# Designing a minibinder for a bacterial CAP domain-containing protein

Target, a bacterial CAP domain-containing protein: MFECLALLLQLHGCSPGVAAVAEKSATLNEFRTGNGLSELRVDPKMVQLAKAHAEDMARREHMDHNGFFEKRGPAGARAENVLYGCATMTCTIQNWIKSPGHRSNMLLADVKTYGLASAKSKSGVEYWALELGSGK

Starting binder: VYQPPPYRYYKEPTPKSVAKQIAETKKNLKIEKEELKNKDLTKKERKFIKDDIKQDKKHLKKLKKEYKKLLKSEGK

Here is the predicted structure of the unmutated complex.
Amino acid sequence: MFECLALLLQLHGCSPGVAAVAEKSATLNEFRTGNGLSELRVDPKMVQLAKAHAEDMARREHMDHNGFFEKRGPAGARAENVLYGCATMTCTIQNWIKSPGHRSNMLLADVKTYGLASAKSKSGVEYWALELGSGK
Amino acid sequence: VYQPPPYRYYKEPTPKSVAKQIAETKKNLKIEKEELKNKDLTKKERKFIKDDIKQDKKHLKKLKKEYKKLLKSEGK
């Protein structure tokens, strides 16, 4: 239980810990390093997979993992997060941090690479896909 | 806001890895079914959840078939 409320943090000189700062991360790698993990390398292959899926979701206006086991996994993706509705990377990252399963994917120890991409639908809604790869 | 449960991919289909995928898919189905009970869902969110359940049930069926095949291959 966090006993350092915002007011208590200011009054008692409590600094946000590494974990508390990590909870406000704007990027995947900021979140990972804030949790004591190494950064992931951007991989053009993972970016291509993420962009293609984000575009497909935006085209269909449907958020799903369609094609992950059939296409993206065999092509090198080892984990995938999706989201719609956020206009910024920060919003997207924050929503995944607050979701235990999505958070767990972002903190995987056995991935080395990633691609993160988005695409807008005709209605202006942005669809996001994160692909995490093993680096091989 | 509804988010489909995240996916993992296991490159080597062993009895252990497929059993883990079965457990993960069952967990995802439980999460999705619980989310469908939310009275504040939009029509769009409700459709996404129903489609996710359908997809995960299909995937679970495939995994169970693969598990059975792998056990036969290992003499189990």
């Amino acid at each position: 239980m966090f006993e350092c409320l915002a007011l208590l943090l200011q009054l008692h000189g409590c600094s946000p810990g590494v974990a508390a700062v990590a909870e406000k991360s704007a990027t995947l790698n900021e979140f990972r390093t804030g949790n004591g993990l190494s950064e992931l390398r951007v991989d053009p292959k993972m970016v291509q997979l993420a962009k293609a899926h984000a575009e497909d979701m935006a085209r269909r206006e449907h958020m799903d993992h369609n094609g992950f086991f059939e296409k993206r996994g065999p092509a090198g993706a080892r984990a995938e997060n999706v989201l719609y509705g956020c206009a910024t990377m920060t919003c997207t990252i924050q929503n995944w941090i607050k979701s235990p399963g999505h958070r767990s994917n972002m903190l995987l120890a056995d991935v080395k690479t990633y691609g993160l991409a988005s695409a807008k639908s005709k209605s202006g809604v942005e669809y996001w896909a994160l692909e995490l790869g093993s680096g091989k | 806001v509804y988010q489909p449960p995240p996916y993992r991919y296991y490159k080597e289909p062993t009895p252990k890895s497929v059993a883990k995928q079965i457990a993960e898919t069952k967990k995802n189905l439980k999460i999705e079914k619980e989310e469908l009970k939310n009275k504040d869902l939009t029509k769009k969110e409700r459709k996404f959840i129903k489609d996710d359940i359908k997809q995960d049930k299909k995937h679970l069926k495939k995994l169970k078939k693969e598990y059975k095949k792998l056990l036969k291959s290992e003499g189990k």

All structures and binding effects described here are predicted by computation, and none has been measured.

## The N-terminal loop and its neighbors

The first binder mutant combines Pro4→Lys, Asp51→Glu and His59→Tyr, and computed binding drops sharply against the starting design, our incumbent. Pro4 normally rests against target Met63 and Val82, Asp51 hydrogen-bonds to target His62, and His59 touches target Phe69. The mutant cannot be placed reliably. A charged lysine may suit the greasy Met63 patch poorly, but the three effects are inseparable.

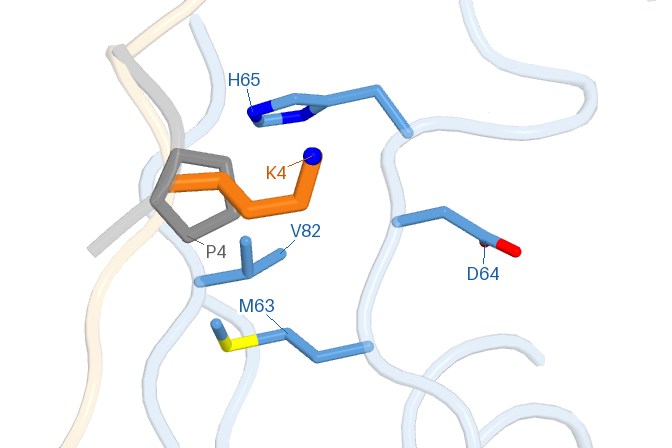
Pro4→Lys near target Met63, Asp64, His65 and Val82, with the old side chain gray, the new one orange and target residues blue. Dashes in these pictures mark polar contacts in a single prediction; the text counts only contacts that most of the models share.

With Tyr2→Arg and Lys11→Gln, the modelled interaction gets much weaker. Arg2 gains a backbone pairing with target Tyr84, and Gln11 removes a positive charge beside target Arg78, both seemingly helpful. However, binder Lys44 leaves target Tyr84 and binder Phe48 leaves target Met63, so the gains may come at the expense of the binder's second helix.

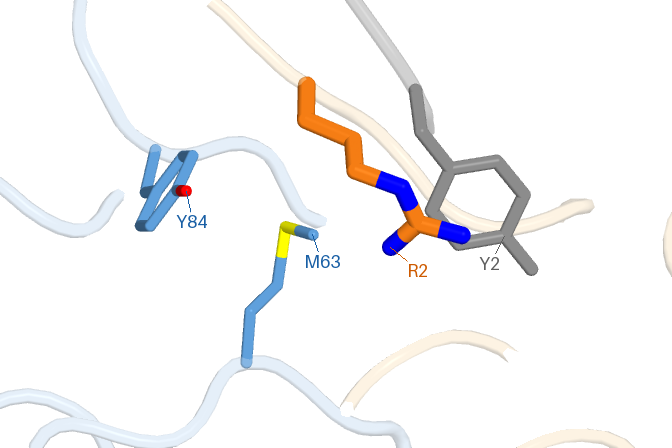
Tyr2→Arg beside target Met63 and Tyr84.

Pro5→Glu with Lys44→Asn has a strongly negative predicted effect. Glu5 keeps the backbone hydrogen bond to target His65, but the shorter Asn44 no longer reaches target Tyr84, and binder Phe48 loses target Met63. Removing proline may also loosen the loop.

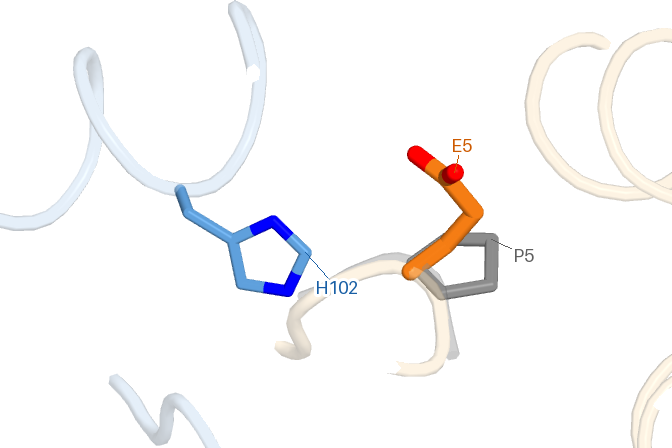
Pro5→Glu with target His102.

## The binder strand and the second helix

Computed binding goes far down for Tyr7→Met plus Tyr9→Gln. Both positions retain their backbone pairing, with target Glu80 and Arg78 respectively, and Met7 keeps the tyrosine's partners. Gln9 still meets target Phe68 and Gly73 but stops covering Pro74 and Arg78, suggesting that a flat ring fills this surface better. Binder Lys44 also loses target Tyr84.

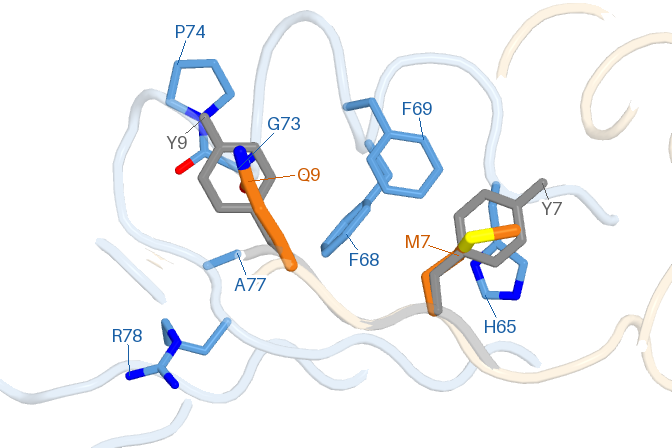
Tyr7→Met and Tyr9→Gln among target His65, Phe68, Phe69, Pro74 and Arg78.

Pairing Pro4→Trp with Tyr9→Gln also leaves the modelled interaction much weaker. No dependable bound arrangement emerges. Tryptophan may crowd the space by target Met63 and Val82, though losing the binder's Tyr9 ring could be enough by itself.

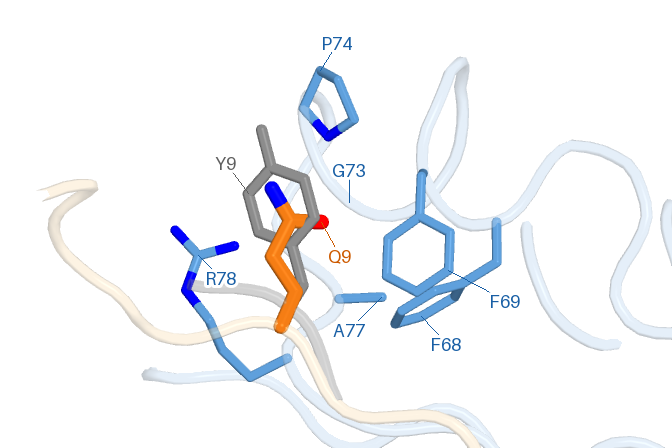
Tyr9→Gln near target Phe68, Gly73, Pro74 and Arg78.

For Gln3→Tyr and Phe48→Ser, the predicted effect is large and negative. Gln3 hydrogen-bonds to target Trp96 and the Asn95 backbone; Tyr3 bonds to Asn95 but gives up Trp96 and contact with target His102. Little Ser48 trades the ring's packing against target His62, Met63 and Tyr84 for a hydrogen bond to the Met63 backbone, probably a poor exchange. Binder Lys44 shifts from target Tyr84 to a salt bridge with Glu61.

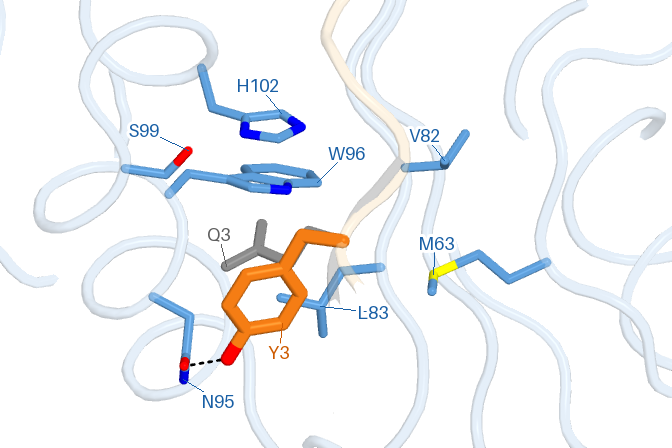
Gln3→Tyr among target Leu83, Asn95, Trp96 and His102.

Arg8→Pro, Tyr9→Trp and Lys11→Glu together send computed binding steeply down. Arg8 had lain against target Ala79 and Leu108, but the mutant's position is too uncertain to read contacts. Proline lacks a backbone NH and fits strands badly, which could outweigh any attraction between Glu11 and target Arg78.

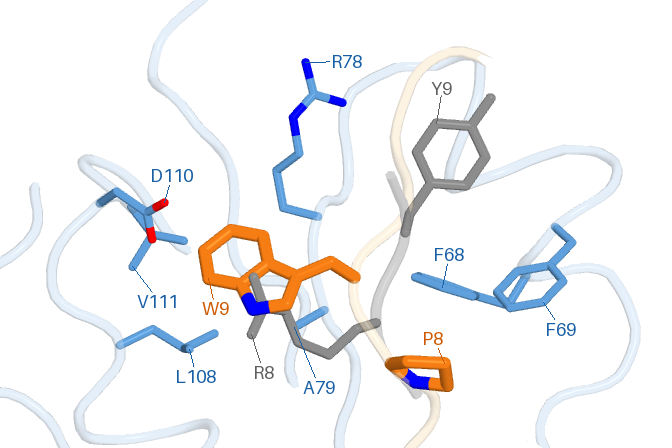
Tyr9→Trp and Arg8→Pro near target Phe68, Arg78, Ala79 and Leu108.

The modelled interaction weakens greatly with Phe48→Tyr and Asp51→Asn. Tyr48 adds a hydrogen bond to the backbone of target Glu61 but loses Met63. Asn51 stays against target His62 without the aspartate's hydrogen bond. Either loss could matter.

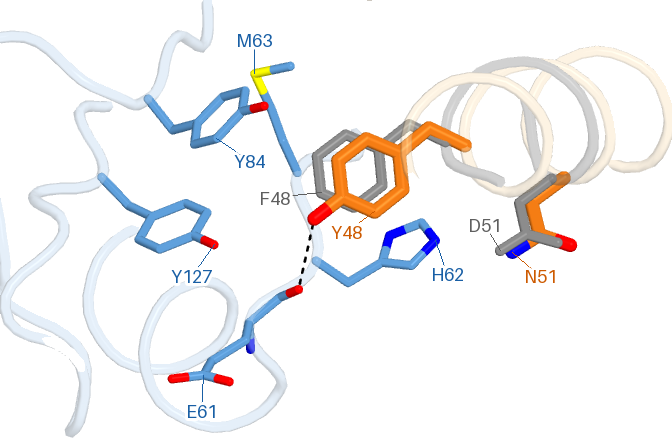
Phe48→Tyr and Asp51→Asn beside target Glu61, His62, Met63 and Tyr84.

Next come Gln3→Thr, Tyr9→Lys and Phe48→Trp, with a heavily negative predicted effect. Thr3 hydrogen-bonds to target Val82, Trp96 and His102, and Trp48 extends its reach to target Glu61. Yet Lys9 loses packing with target Pro74 and Arg78 while bringing a like charge near the latter, and binder Lys44 leaves target Tyr84. Extra contacts do not guarantee a better design.

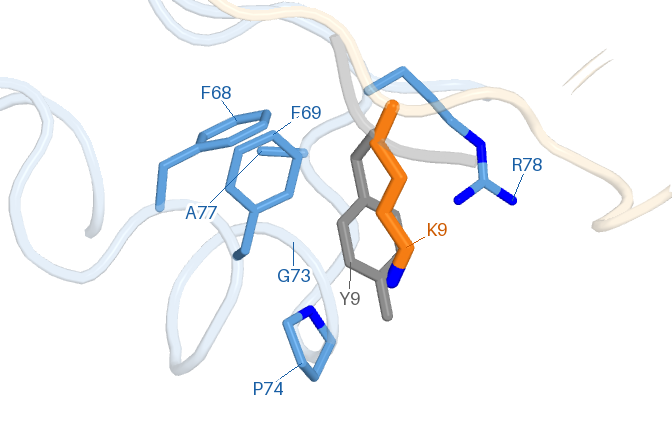
Tyr9→Lys near target Phe68, Gly73, Pro74 and Arg78.

Computed binding falls a long way with Val1→Phe, Pro4→Thr and Arg8→Tyr. Phe1 settles onto target Leu83, Gly85 and Asn95, while Tyr8 exchanges target Ala79 for hydrogen bonds to Arg78 and Asp110. Thr4 keeps target Met63 but loses Val82. These contacts do not readily explain so large a drop.

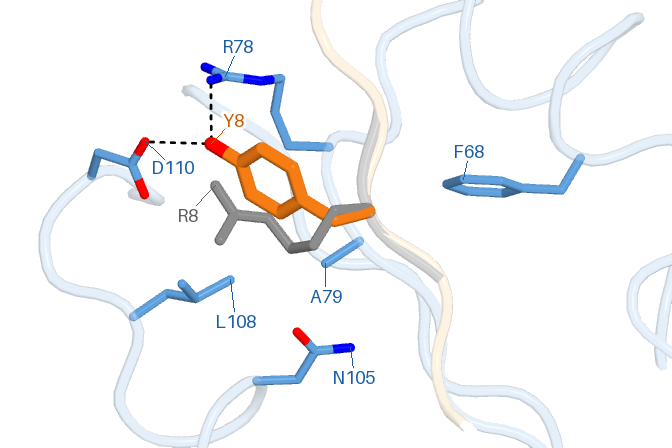
Arg8→Tyr among target Arg78, Ala79, Leu108 and Asp110.

Tyr7→Asn, Phe48→Gln and His59→Leu make the modelled interaction far weaker. Asn7 loses the backbone hydrogen bond to target Asn105, while Leu59 preserves contact with target Phe69. Polar Gln48 only grazes target His62 and Met63, and binder Lys44 loses target Tyr84, so the helix appears less well seated.

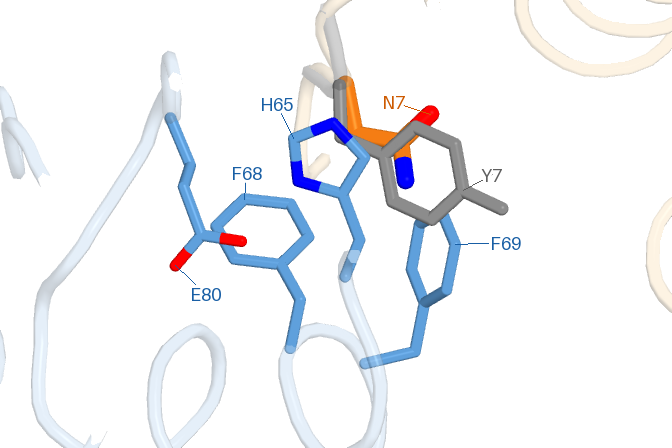
Tyr7→Asn beside target His65, Phe68, Phe69 and Glu80.

The predicted effect of Val1→Ile with Phe48→His is strongly negative too. Ile1, like valine, merely brushes the target. His48 retains target His62 but loses Met63 and Tyr84, and binder Lys44 again leaves target Tyr84. Position 48 is the likelier cause, perhaps because histidine is too polar here.

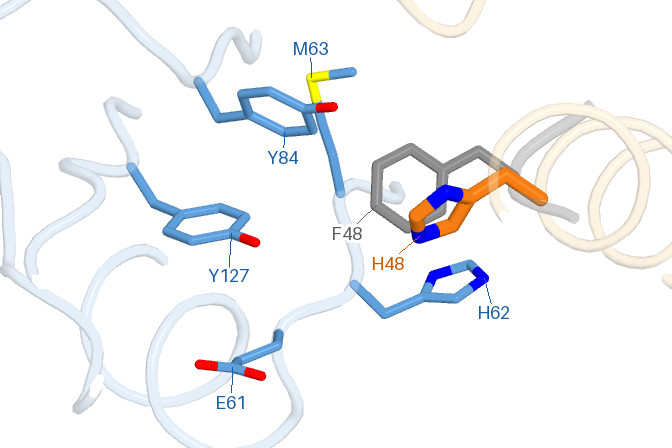
Phe48→His near target His62, Met63 and Tyr84.

## The target's His65, Phe68 and Phe69 patch

Computed binding is essentially unchanged by Gln3→Leu, Tyr7→Arg and Lys16→Gly, so the incumbent stays. Leu3 keeps target Leu83 and His102 while forfeiting the hydrogen bonds to Asn95 and Trp96. Arg7 retains all the tyrosine's contacts, plausibly because its long chain and flat charged tip can lie against target His65, Phe68 and Phe69. Position 16 has no lasting target contact either way.

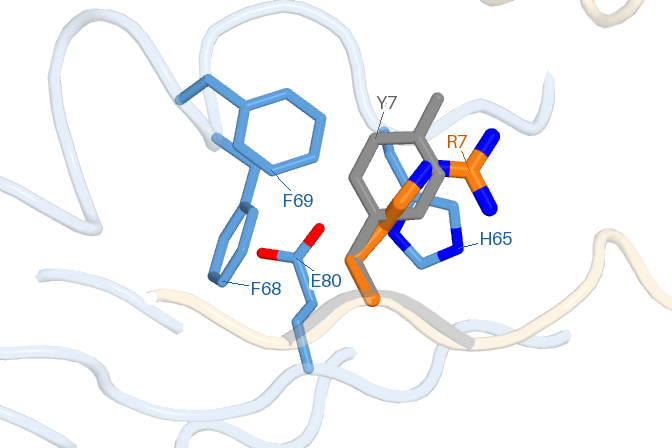
Tyr7→Arg among target His65, Phe68, Phe69 and Glu80.

With Val1→Gly, Tyr7→Arg and Tyr10→Phe, the modelled interaction gets stronger, and this mutant becomes the incumbent. Arg7 again preserves the old contacts, while neither Gly1 nor Phe10 steadily touches the target. Binder Tyr9 gains target Phe69. Arginine might also complement nearby target Glu80, but no substitution can take sole credit.

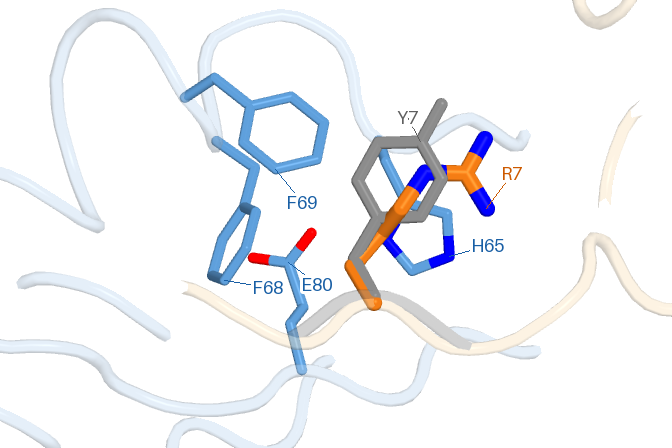
Tyr7→Arg with target His65, Phe68, Phe69 and Glu80.

## Around target His62 and Met63

Against this new incumbent, Gln21→Asp and Phe48→Asp lower computed binding drastically. Gln21 had touched target Phe69, and the mutant has no trustworthy placement. Burying a carboxylate against target Met63 and Tyr84, near Glu61, would probably be costly.

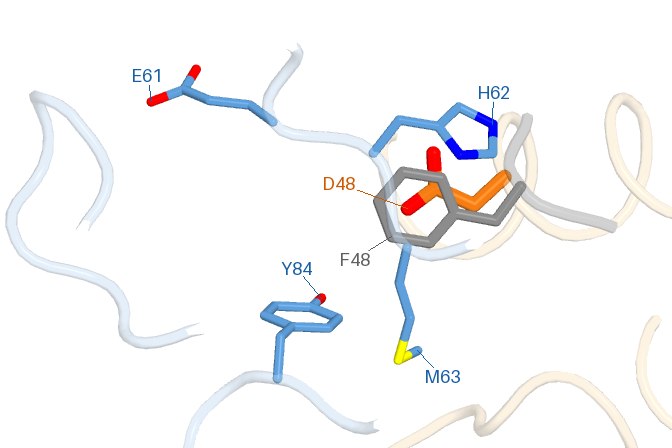
Phe48→Asp near target Glu61, His62, Met63 and Tyr84.

Lys11→Pro with Phe48→Ile has a positive predicted effect, and both substitutions are carried forward. Pro11 keeps contact with target Arg78 without the like charge, although the earlier glutamine and glutamate mutants suggest that removing this charge is no guarantee. Ile48 gives up target Tyr84 but holds His62 and Met63 with a compact, nonpolar side chain. Binder Lys44 gains hydrogen bonds to target Tyr127 and the Glu61 backbone, and binder Lys47 meets target His62.

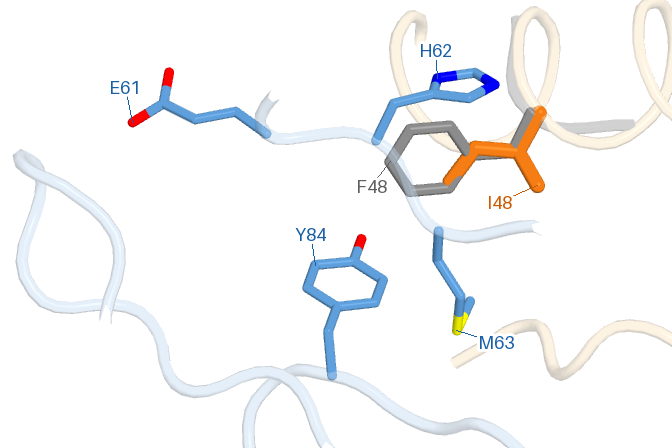
Phe48→Ile beside target Glu61, His62, Met63 and Tyr84.

Computed binding goes up with Pro4→Leu and Pro6→Ala, which join the incumbent. Leu4 keeps target Met63 and its backbone hydrogen bond to His102, trading Val82 for Asp64 and His65. Ala6 retains target His102 but loses Gly101 and Asn105. Binder Tyr2 now pairs with the target Tyr84 backbone, and binder Gly1 hydrogen-bonds to target Asn95, perhaps because fewer prolines let the loop settle. These gains apparently outweigh losing the bonds from binder Arg8 to target Asp110 and binder Lys44 to target Glu61.

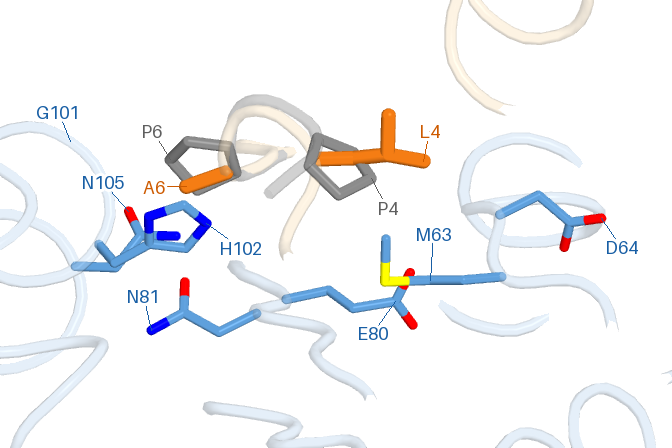
Pro4→Leu and Pro6→Ala among target Met63, Asp64, His102 and Asn105.

## What this target wants

The best design carries Val1→Gly, Pro4→Leu, Pro6→Ala, Tyr7→Arg, Tyr10→Phe, Lys11→Pro and Phe48→Ile. Its predicted binding is far stronger than the starting design's, and its interface is modelled with confidence.

Final binder: GYQLPARRYFPEPTPKSVAKQIAETKKNLKIEKEELKNKDLTKKERKIIKDDIKQDKKHLKKLKKEYKKLLKSEGK

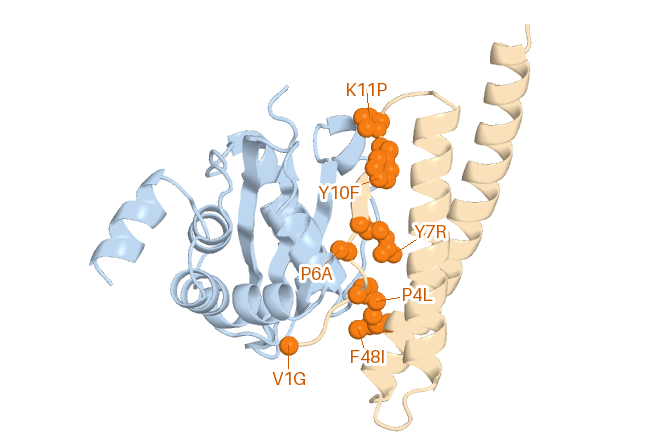
The final complex, with the target pale blue, the binder pale orange and side chains that differ from the start as orange spheres.

The predictions favor an extended binder segment whose backbone pairs with target Tyr84, Glu80 and Arg78 through positions 2, 7 and 9. They favor Arg7 across the target's aromatic patch and Tyr9 over target Phe68, Phe69 and Pro74, followed by uncharged Pro11. In the loop, they favor medium-sized, nonpolar Leu4 and small Ala6. Gln3 supplies hydrogen bonds, though leucine appears tolerable.

On the second helix, the favored set is nonpolar Ile48 against target His62, Met63 and, in the final model, Tyr84, flanked by long Lys44 and hydrogen-bonding Asp51.

The predictions disfavor mutants that replace Tyr9, put proline in the strand, or place polar, charged or very bulky side chains at binder positions 4 or 48. Every substitution was tested in combination, so these preferences remain inferences.